# Substitutions in a nanobody directed at PAI 2

A histidine stands out from a largely helical surface of protease synthase and sporulation protein PAI 2 from Hydrogenophaga, its ring able both to pack against nonpolar groups and to form hydrogen bonds. The starting nanobody lies across this residue and its neighbours. All complexes described here are computer models, and the outcomes drawn from them are predictions, not measurements.

Target sequence: MYVPPHHRFDDRAAQLDLIDAHPLGTWVCLGADGLTASHRPFVLDRNRGNHGTLSVRIDPDDAGARAVPAGAPSLIVFHGPQAYISPGWYPGKAEHGRVVPTWNYVVVHAHGAVRWTADGAGIEIAIQRLEGKLKASQDEARADREGTVVGLTASGSEAARTMAALVQHALNTSPH

Starting nanobody: EVQLVESGGGLVQAGGSLRLSCVASGITVSKRAMAWYRQPPGNERDWVATIVNKIRLYADSVKGRFTVSRDNAKNTLYLQMNSLEPEDTATYYCWDQEDRIWGQGTLVTVSS

Modelled complex:
Amino acid sequence: MYVPPHHRFDDRAAQLDLIDAHPLGTWVCLGADGLTASHRPFVLDRNRGNHGTLSVRIDPDDAGARAVPAGAPSLIVFHGPQAYISPGWYPGKAEHGRVVPTWNYVVVHAHGAVRWTADGAGIEIAIQRLEGKLKASQDEARADREGTVVGLTASGSEAARTMAALVQHALNTSPH
Amino acid sequence: EVQLVESGGGLVQAGGSLRLSCVASGITVSKRAMAWYRQPPGNERDWVATIVNKIRLYADSVKGRFTVSRDNAKNTLYLQMNSLEPEDTATYYCWDQEDRIWGQGTLVTVSS
Repeated sequence: MYVPPHHRFDDRAAQLDLIDAHPLGTWVCLGADGLTASHRPFVLDRNRGNHGTLSVRIDPDDAGARAVPAGAPSLIVFHGPQAYISPGWYPGKAEHGRVVPTWNYVVVHAHGAVRWTADGAGIEIAIQRLEGKLKASQDEARADREGTVVGLTASGSEAARTMAALVQHALNTSPH
Repeated sequence: EVQLVESGGGLVQAGGSLRLSCVASGITVSKRAMAWYRQPPGNERDWVATIVNKIRLYADSVKGRFTVSRDNAKNTLYLQMNSLEPEDTATYYCWDQEDRIWGQGTLVTVSS
């Protein structure tokens, strides 16, 4: 995953919190016909393994998933909140006139090998590595980031409010 | 009218623990981005912790020692402070991000 230094999201506890808040993960693995992806509600157990363990039940009729052997490498993508960022929220737009719309988002990648449960009803993935990216307006001017917090809060959705808090967090942790 | 009332501050020896509470009225804390800030004597107000949805974020100086949480039935935000250090001495404030409302603060003093 491409992660510029100012978009790093390496706090493991916060990465695991994001998984708990957004448990519908995209499971990516190599199948018989190449790369496959499916979308599944994972359960996180933070107390199993060094980085936690993800589990999900697999439908008996899901032939594609059931073809994945034990030990197969896997990637699970967990998308957190995402929001369109309007240039209209930027005080700098009035000054410079050359600001572009973008998307803010947060994402966590969990890597590990597949293990089938003893009863064969599902898979477990002991997380070997977590990667995070937080795109929360960190490369914008401080006034434009503050305008973004106000704009996201006013839009009223839970995703936008959560993103507003992540933009505020980036403000709190950034040098002036 | 939004009101935030902090409590649980006091004098504690280094290495000790305290639990701060912030009782909210006029808002539902589970639906808000809520934060703790602190102001050391003679210094600016510093960010400590944020909770939004299930996501908890901490300043580097408190990671592993402090835990932010909330009790939705009591409409209360908490800060559990463990392994306290003299540098943690400050007035601690609860903050509602959406309305930009502060509580009155609760003083924590950590003696060496």

Numbering runs sequentially along each chain, without an antibody scheme, making this histidine His169. Each mutant is made from and compared with the parent, the best nanobody so far.

## L57N

Leu57, in the nanobody's CDR2, rests against target His169. Substituting asparagine is expected to hurt. The nanobody adopts a different pose, with Asn57 against target Gly71, suggesting that leucine's nonpolar contact helps hold the original arrangement.

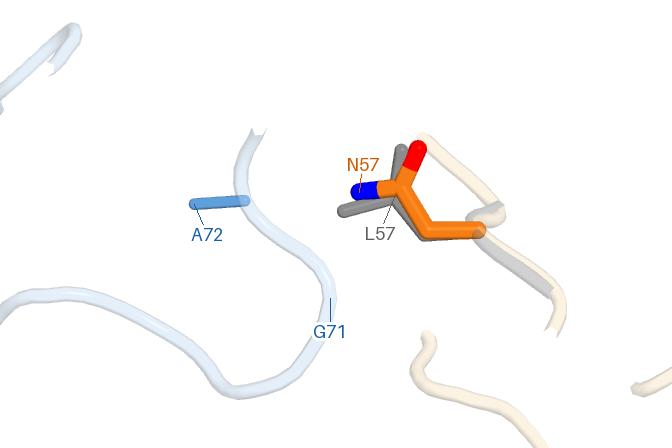
L57N near target Gly71 and Ala72, with the parent laid onto the new pose, the old side chain gray, the new one orange and target residues blue. In every panel, a dashed line is a polar contact in that particular model; a bond that most other predictions lack is treated as absent in the text.

## A33W

Ala33 in CDR1, which only grazes target Ala165, becomes tryptophan. The result is a large predicted loss. Trp33 reaches target Val149, Ala164, Ala165 and Gln168, but nanobody Tyr37 loses its hydrogen bond to Asn172, while Trp47 and Trp95 leave target Thr173 and Gln168. The bulky ring probably wedges the neighbouring surfaces apart.

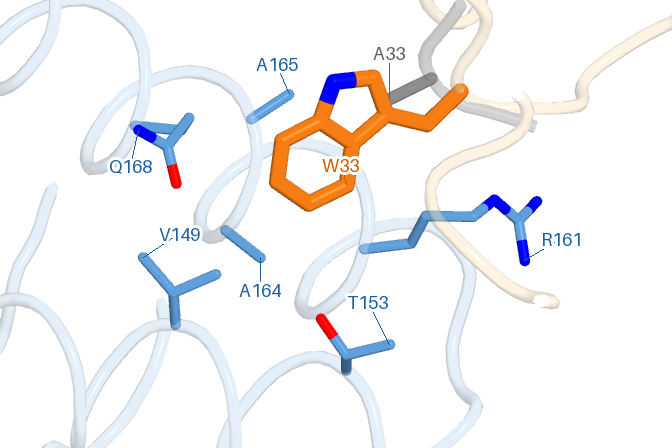
A33W with target Val149, Ala164, Ala165 and Gln168.

## R56Y/L57M

Tyrosine replaces Arg56, which makes a salt bridge and a backbone hydrogen bond with target Asp17, close to the target's like-charged Arg46. Methionine replaces Leu57 against His169. The pair is predicted to destabilize the complex severely. No reliable pose emerges, and neither substitution can be blamed individually.

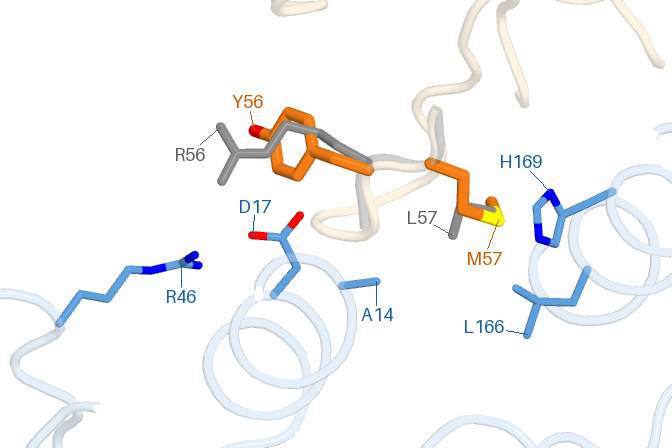
R56Y/L57M laid onto the parent's pose, with target Asp17, Arg46 and His169.

## K54Y

Lys54 in CDR2 lies against target Asp20 and Ala21. Tyrosine here is predicted to be strongly deleterious. The mutant cannot be placed with confidence, so no contacts are available to explain the loss.

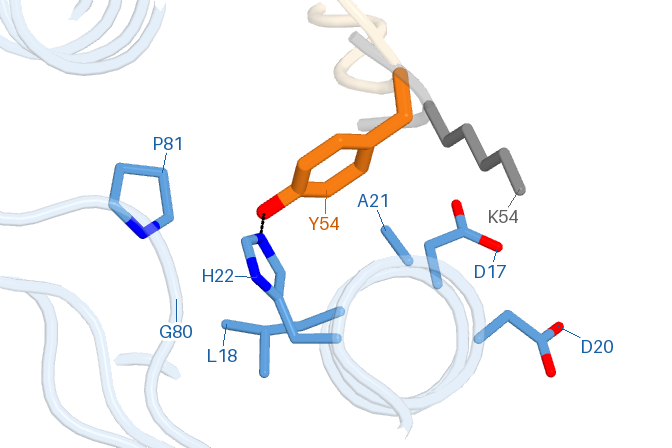
K54Y with target Asp17, Asp20, Ala21 and His22.

## L57E

Glutamate takes the place of Leu57 beside target His169. A large predicted loss follows, and the pose becomes uncertain. A likely cause is the cost of stripping water from a carboxylate where leucine makes a nonpolar contact.

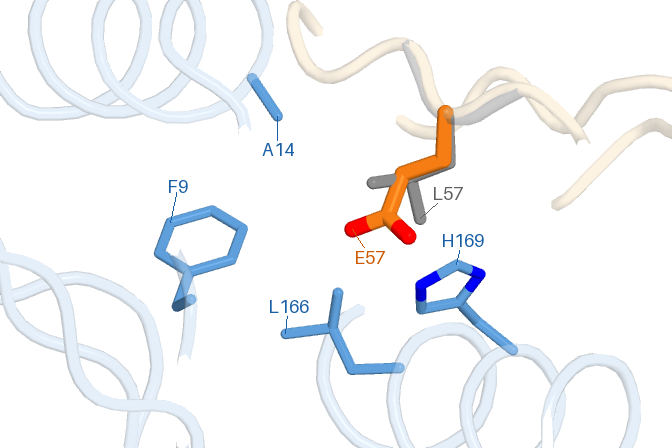
L57E laid onto the parent's pose, with target Phe9, Ala14, Leu166 and His169.

## N53D

Asn53 in CDR2, in marginal contact with target Ala21, His22 and Glu158, becomes aspartate. This substitution is expected to help, and the mutant becomes the parent. Asp53 still only brushes Ala21 and His22, so the contacts do not explain the gain, although a carboxylate may suit the nearby histidine.

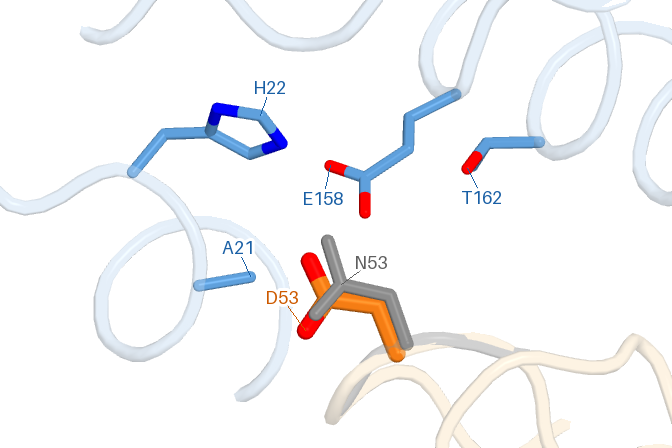
N53D with target Ala21, His22, Glu158 and Thr162.

## A33G

Glycine removes the methyl group of Ala33, a residue that just reaches target Ala165. The change is predicted to be neutral, and the parent stays. Gly33 remains peripheral. Nanobody Thr50 gains a hydrogen bond to target His169, but Arg32 approaches the target's positive Arg161, and nanobody Trp47, Val52 and Lys54 lose some packing. These shifts may cancel.

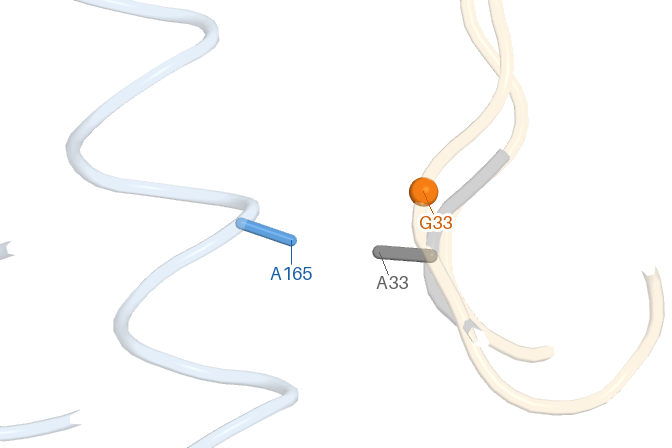
A33G beside target Ala165.

## R56T

Arg56, paired with target Asp17, is shortened to threonine. This is expected to hurt badly, and no dependable pose is found. Threonine cannot supply the salt bridge, whose value apparently outweighs any repulsion from target Arg46.

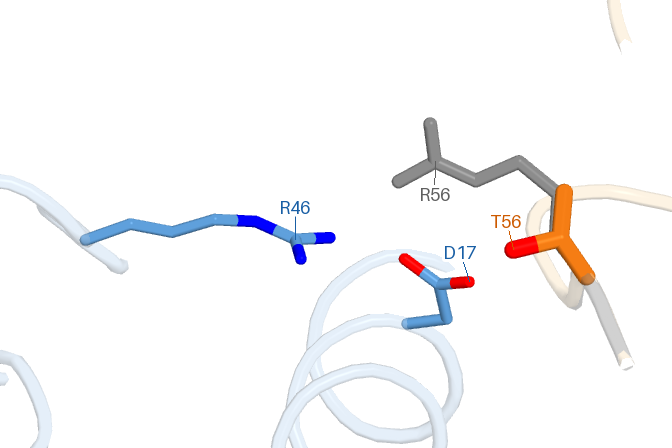
R56T laid onto the parent's pose, with target Asp17 and Arg46.

## E98L

Glu98 in CDR3 packs against target Thr153 and Arg161, forming a salt bridge with the latter. Leucine is predicted to destabilize the complex greatly. The model settles on no clear arrangement, which suggests that nonpolar bulk cannot stand in for the charge pair.

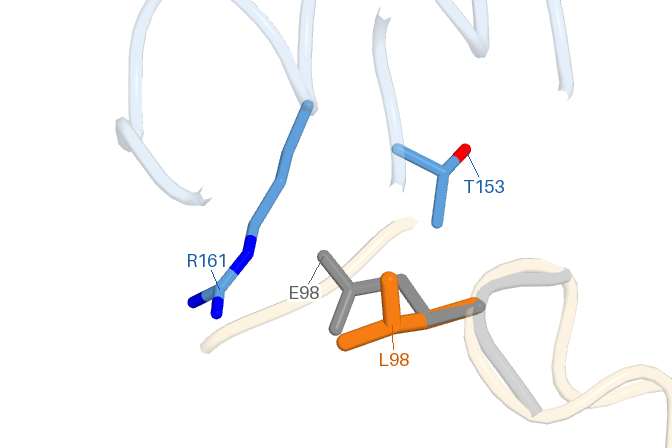
E98L laid onto the parent's pose, with target Thr153 and Arg161.

## K54F

Phenylalanine replaces Lys54 over target Asp20 and Ala21. Little change is predicted, and the substitution is not kept. In a shifted pose, Phe54 retains Ala21, while contacts elsewhere are both gained and lost. The positive charge therefore seems dispensable. The contrast with K54Y could reflect tyrosine's hydroxyl or the parent, which now carries Asp53.

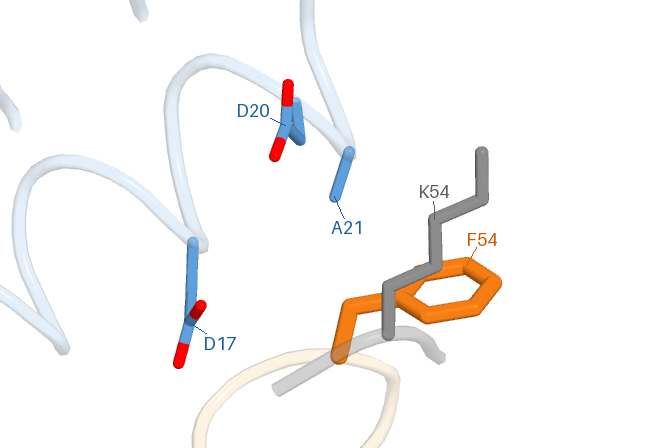
K54F with target Asp17, Asp20 and Ala21.

## I55F

Ile55 in CDR2, lying on target Asp17 and Leu18, becomes phenylalanine. The predicted loss is large. Phe55 keeps Leu18 and reaches target Pro81 and Thr162, but leaves Asp17, and nanobody Trp47 parts from Thr173. The ring may fit poorly, though these changes hardly account for the size of the effect.

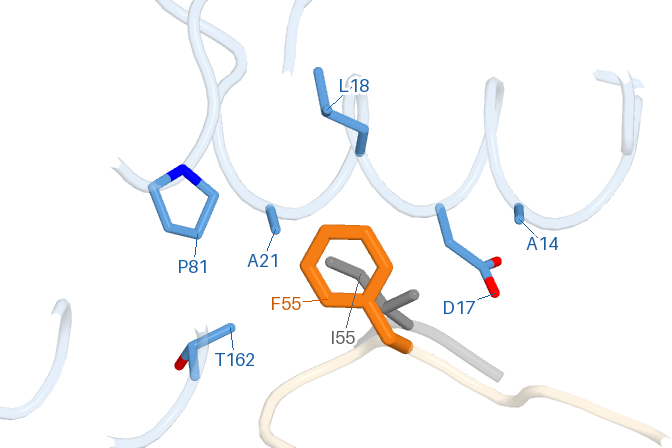
I55F with target Asp17, Leu18, Pro81 and Thr162.

## R56Q

Glutamine replaces Arg56, the partner of target Asp17. It is predicted to be highly deleterious, leaving the nanobody without a trustworthy placement. Glutamine is longer than threonine but also uncharged, again pointing to the missing salt bridge.

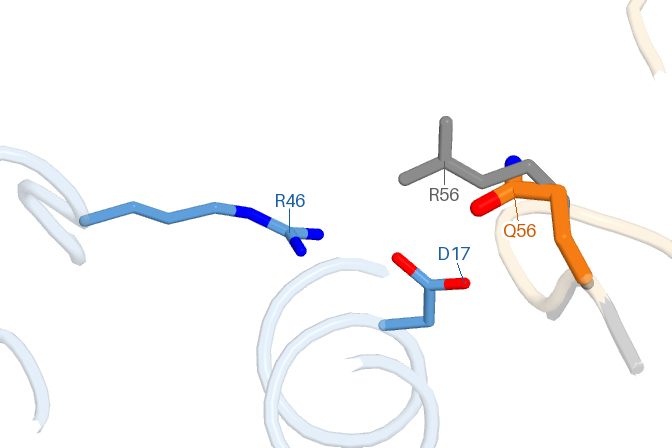
R56Q laid onto the parent's pose, with target Asp17 and Arg46.

## Q97L

Gln97 in CDR3 hydrogen-bonds to the backbone of target Ala164 and leans on Gln168. Leucine here is predicted to stabilize the complex and is carried forward with Asp53. Leu97 meets target His169, nanobody Thr50 hydrogen-bonds to the same ring, and Val52 trades target Thr162 for Leu166, while nanobody Trp47 and Lys54 lose some packing. Similar shifts accompany the neutral mutants, so leucine's own nonpolar contact is the likelier source of the gain.

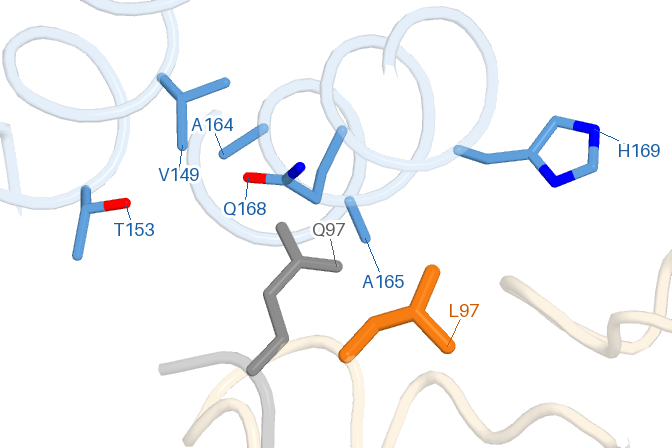
Q97L with target Ala164, Ala165, Gln168 and His169.

## L57Y

Leu57, still against target His169, is enlarged to tyrosine. The substitution is expected to hurt considerably. Tyr57 keeps His169 and adds target Phe9, so lost contacts are not the explanation. Its size or its polar hydroxyl may be unsuitable here.

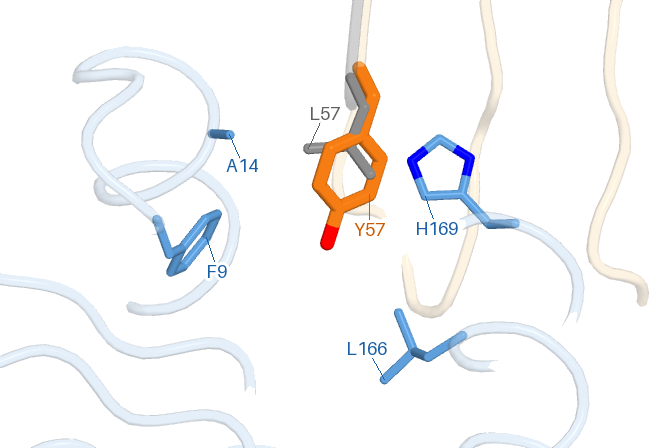
L57Y with target Phe9, Ala14, Leu166 and His169.

## L57N in the N53D/Q97L parent

Asparagine again replaces Leu57 at target His169. This time the predicted loss is large, and the pose is unresolved. Asparagine is close to leucine in shape, so its polarity is the probable difficulty.

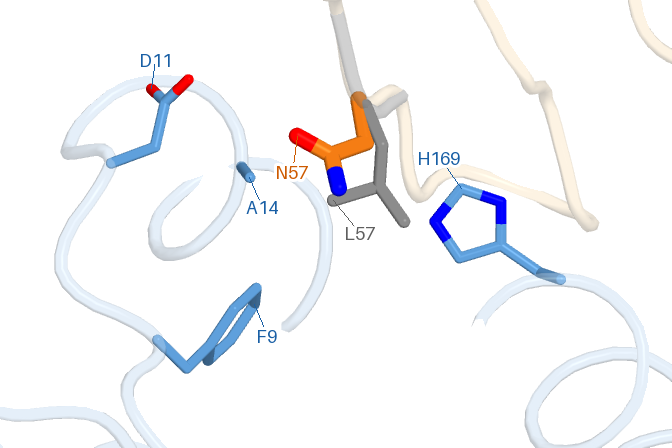
L57N laid onto the parent's pose, with target Phe9, Asp11, Ala14 and His169.

## A33G/R100K

Ala33, lightly touching target Ala165, becomes glycine, while Arg100 in CDR3, hydrogen-bonded to target Gln168, becomes lysine. Together they are predicted to be beneficial, and both enter the parent. Gly33 still skims Ala165, Lys100 makes only glancing contact with target Val149 and Gln168, and nanobody Glu98 regains packing against Thr153. The nanobody may seat more comfortably, but credit cannot be assigned, since A33G alone is neutral in an earlier parent and R100K is not tested separately.

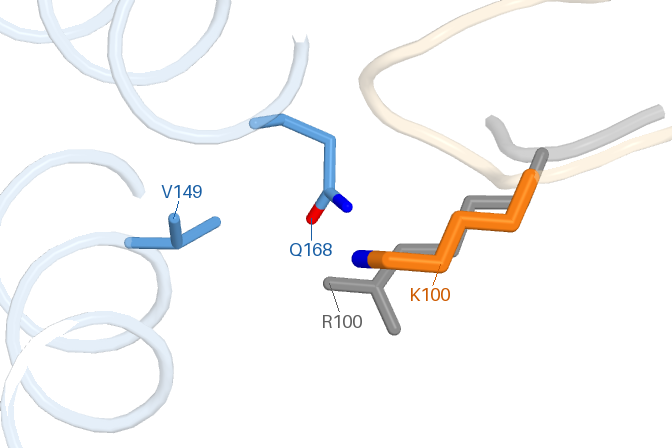
R100K with target Val149 and Gln168.

## R56Q in the A33G/N53D/Q97L/R100K parent

Arg56, still bridged to target Asp17, is again changed to glutamine. The outcome is a predicted loss, milder than before. Gln56 preserves the backbone hydrogen bond to Asp17 but lacks the salt bridge, supporting a specific role for the charge.

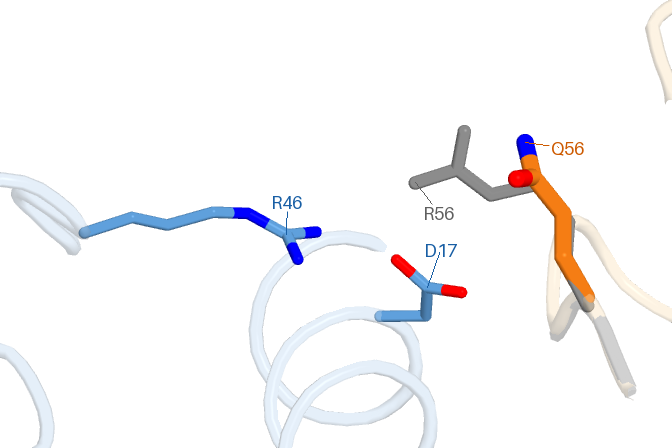
R56Q with target Asp17 and Arg46.

## D53N/R56W

In this parent, Asp53 hydrogen-bonds to target His22 and packs against it, Pro81 and Thr162. It reverts to asparagine, while tryptophan replaces Arg56 opposite target Asp17. The combination is predicted to be strongly deleterious. Asn53 scarcely reaches Thr162, Trp56 merely rests on Asp17, and nanobody Lys63 loses its salt bridge to target Asp11. New packing by nanobody Val52 and Ile55 apparently cannot offset the lost polar interactions, although the effects of the two substitutions cannot be separated.

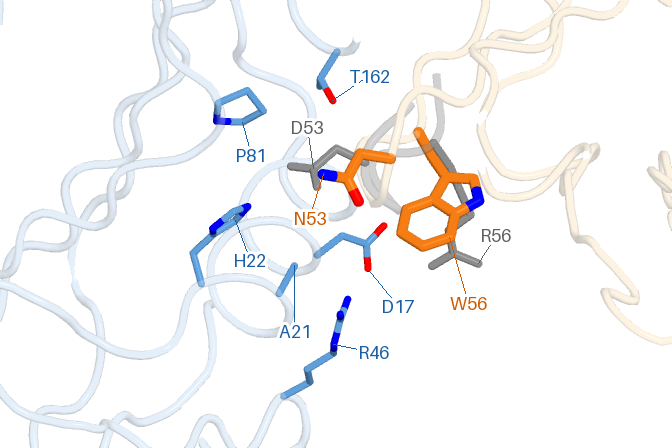
D53N/R56W with target Asp17, His22, Arg46, Pro81 and Thr162.

## What the predictions favor

The best design is A33G/N53D/Q97L/R100K, a large predicted gain over the start, with a confidently modelled interface.

Final nanobody: EVQLVESGGGLVQAGGSLRLSCVASGITVSKRGMAWYRQPPGNERDWVATIVDKIRLYADSVKGRFTVSRDNAKNTLYLQMNSLEPEDTATYYCWDLEDKIWGQGTLVTVSS

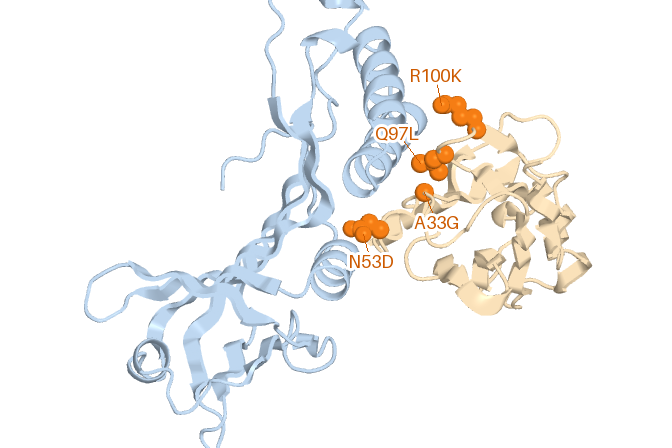
The final complex, with the target pale blue, the nanobody pale orange and the side chains that differ from the start as orange spheres.

The predictions favor a binder that surrounds target His169 with moderately sized aliphatic side chains, Leu57 and Leu97, supported by Trp47 and a hydrogen bond from Thr50. Nanobody Val52 covers target Ala165 and Leu166, Ile55 fits against target Phe9, Ala14 and Leu18, and Tyr37 hydrogen-bonds to target Asn172.

Around this packing they favor complementary charges: arginine at 56 for target Asp17, glutamate at 98 for target Arg161, and the untested Lys63 for target Asp11. Aspartate is preferred at 53, beside target His22. Position 54 tolerates lysine or phenylalanine, and Gly33 and Lys100 are favored as a pair.

They disfavor removing the charge at 56 or 98, placing polar or charged residues at 57, and introducing tryptophan at 33, phenylalanine at 55 or tyrosine at 54 or 57. On this surface, a larger side chain can touch more of the target and still weaken the modelled complex.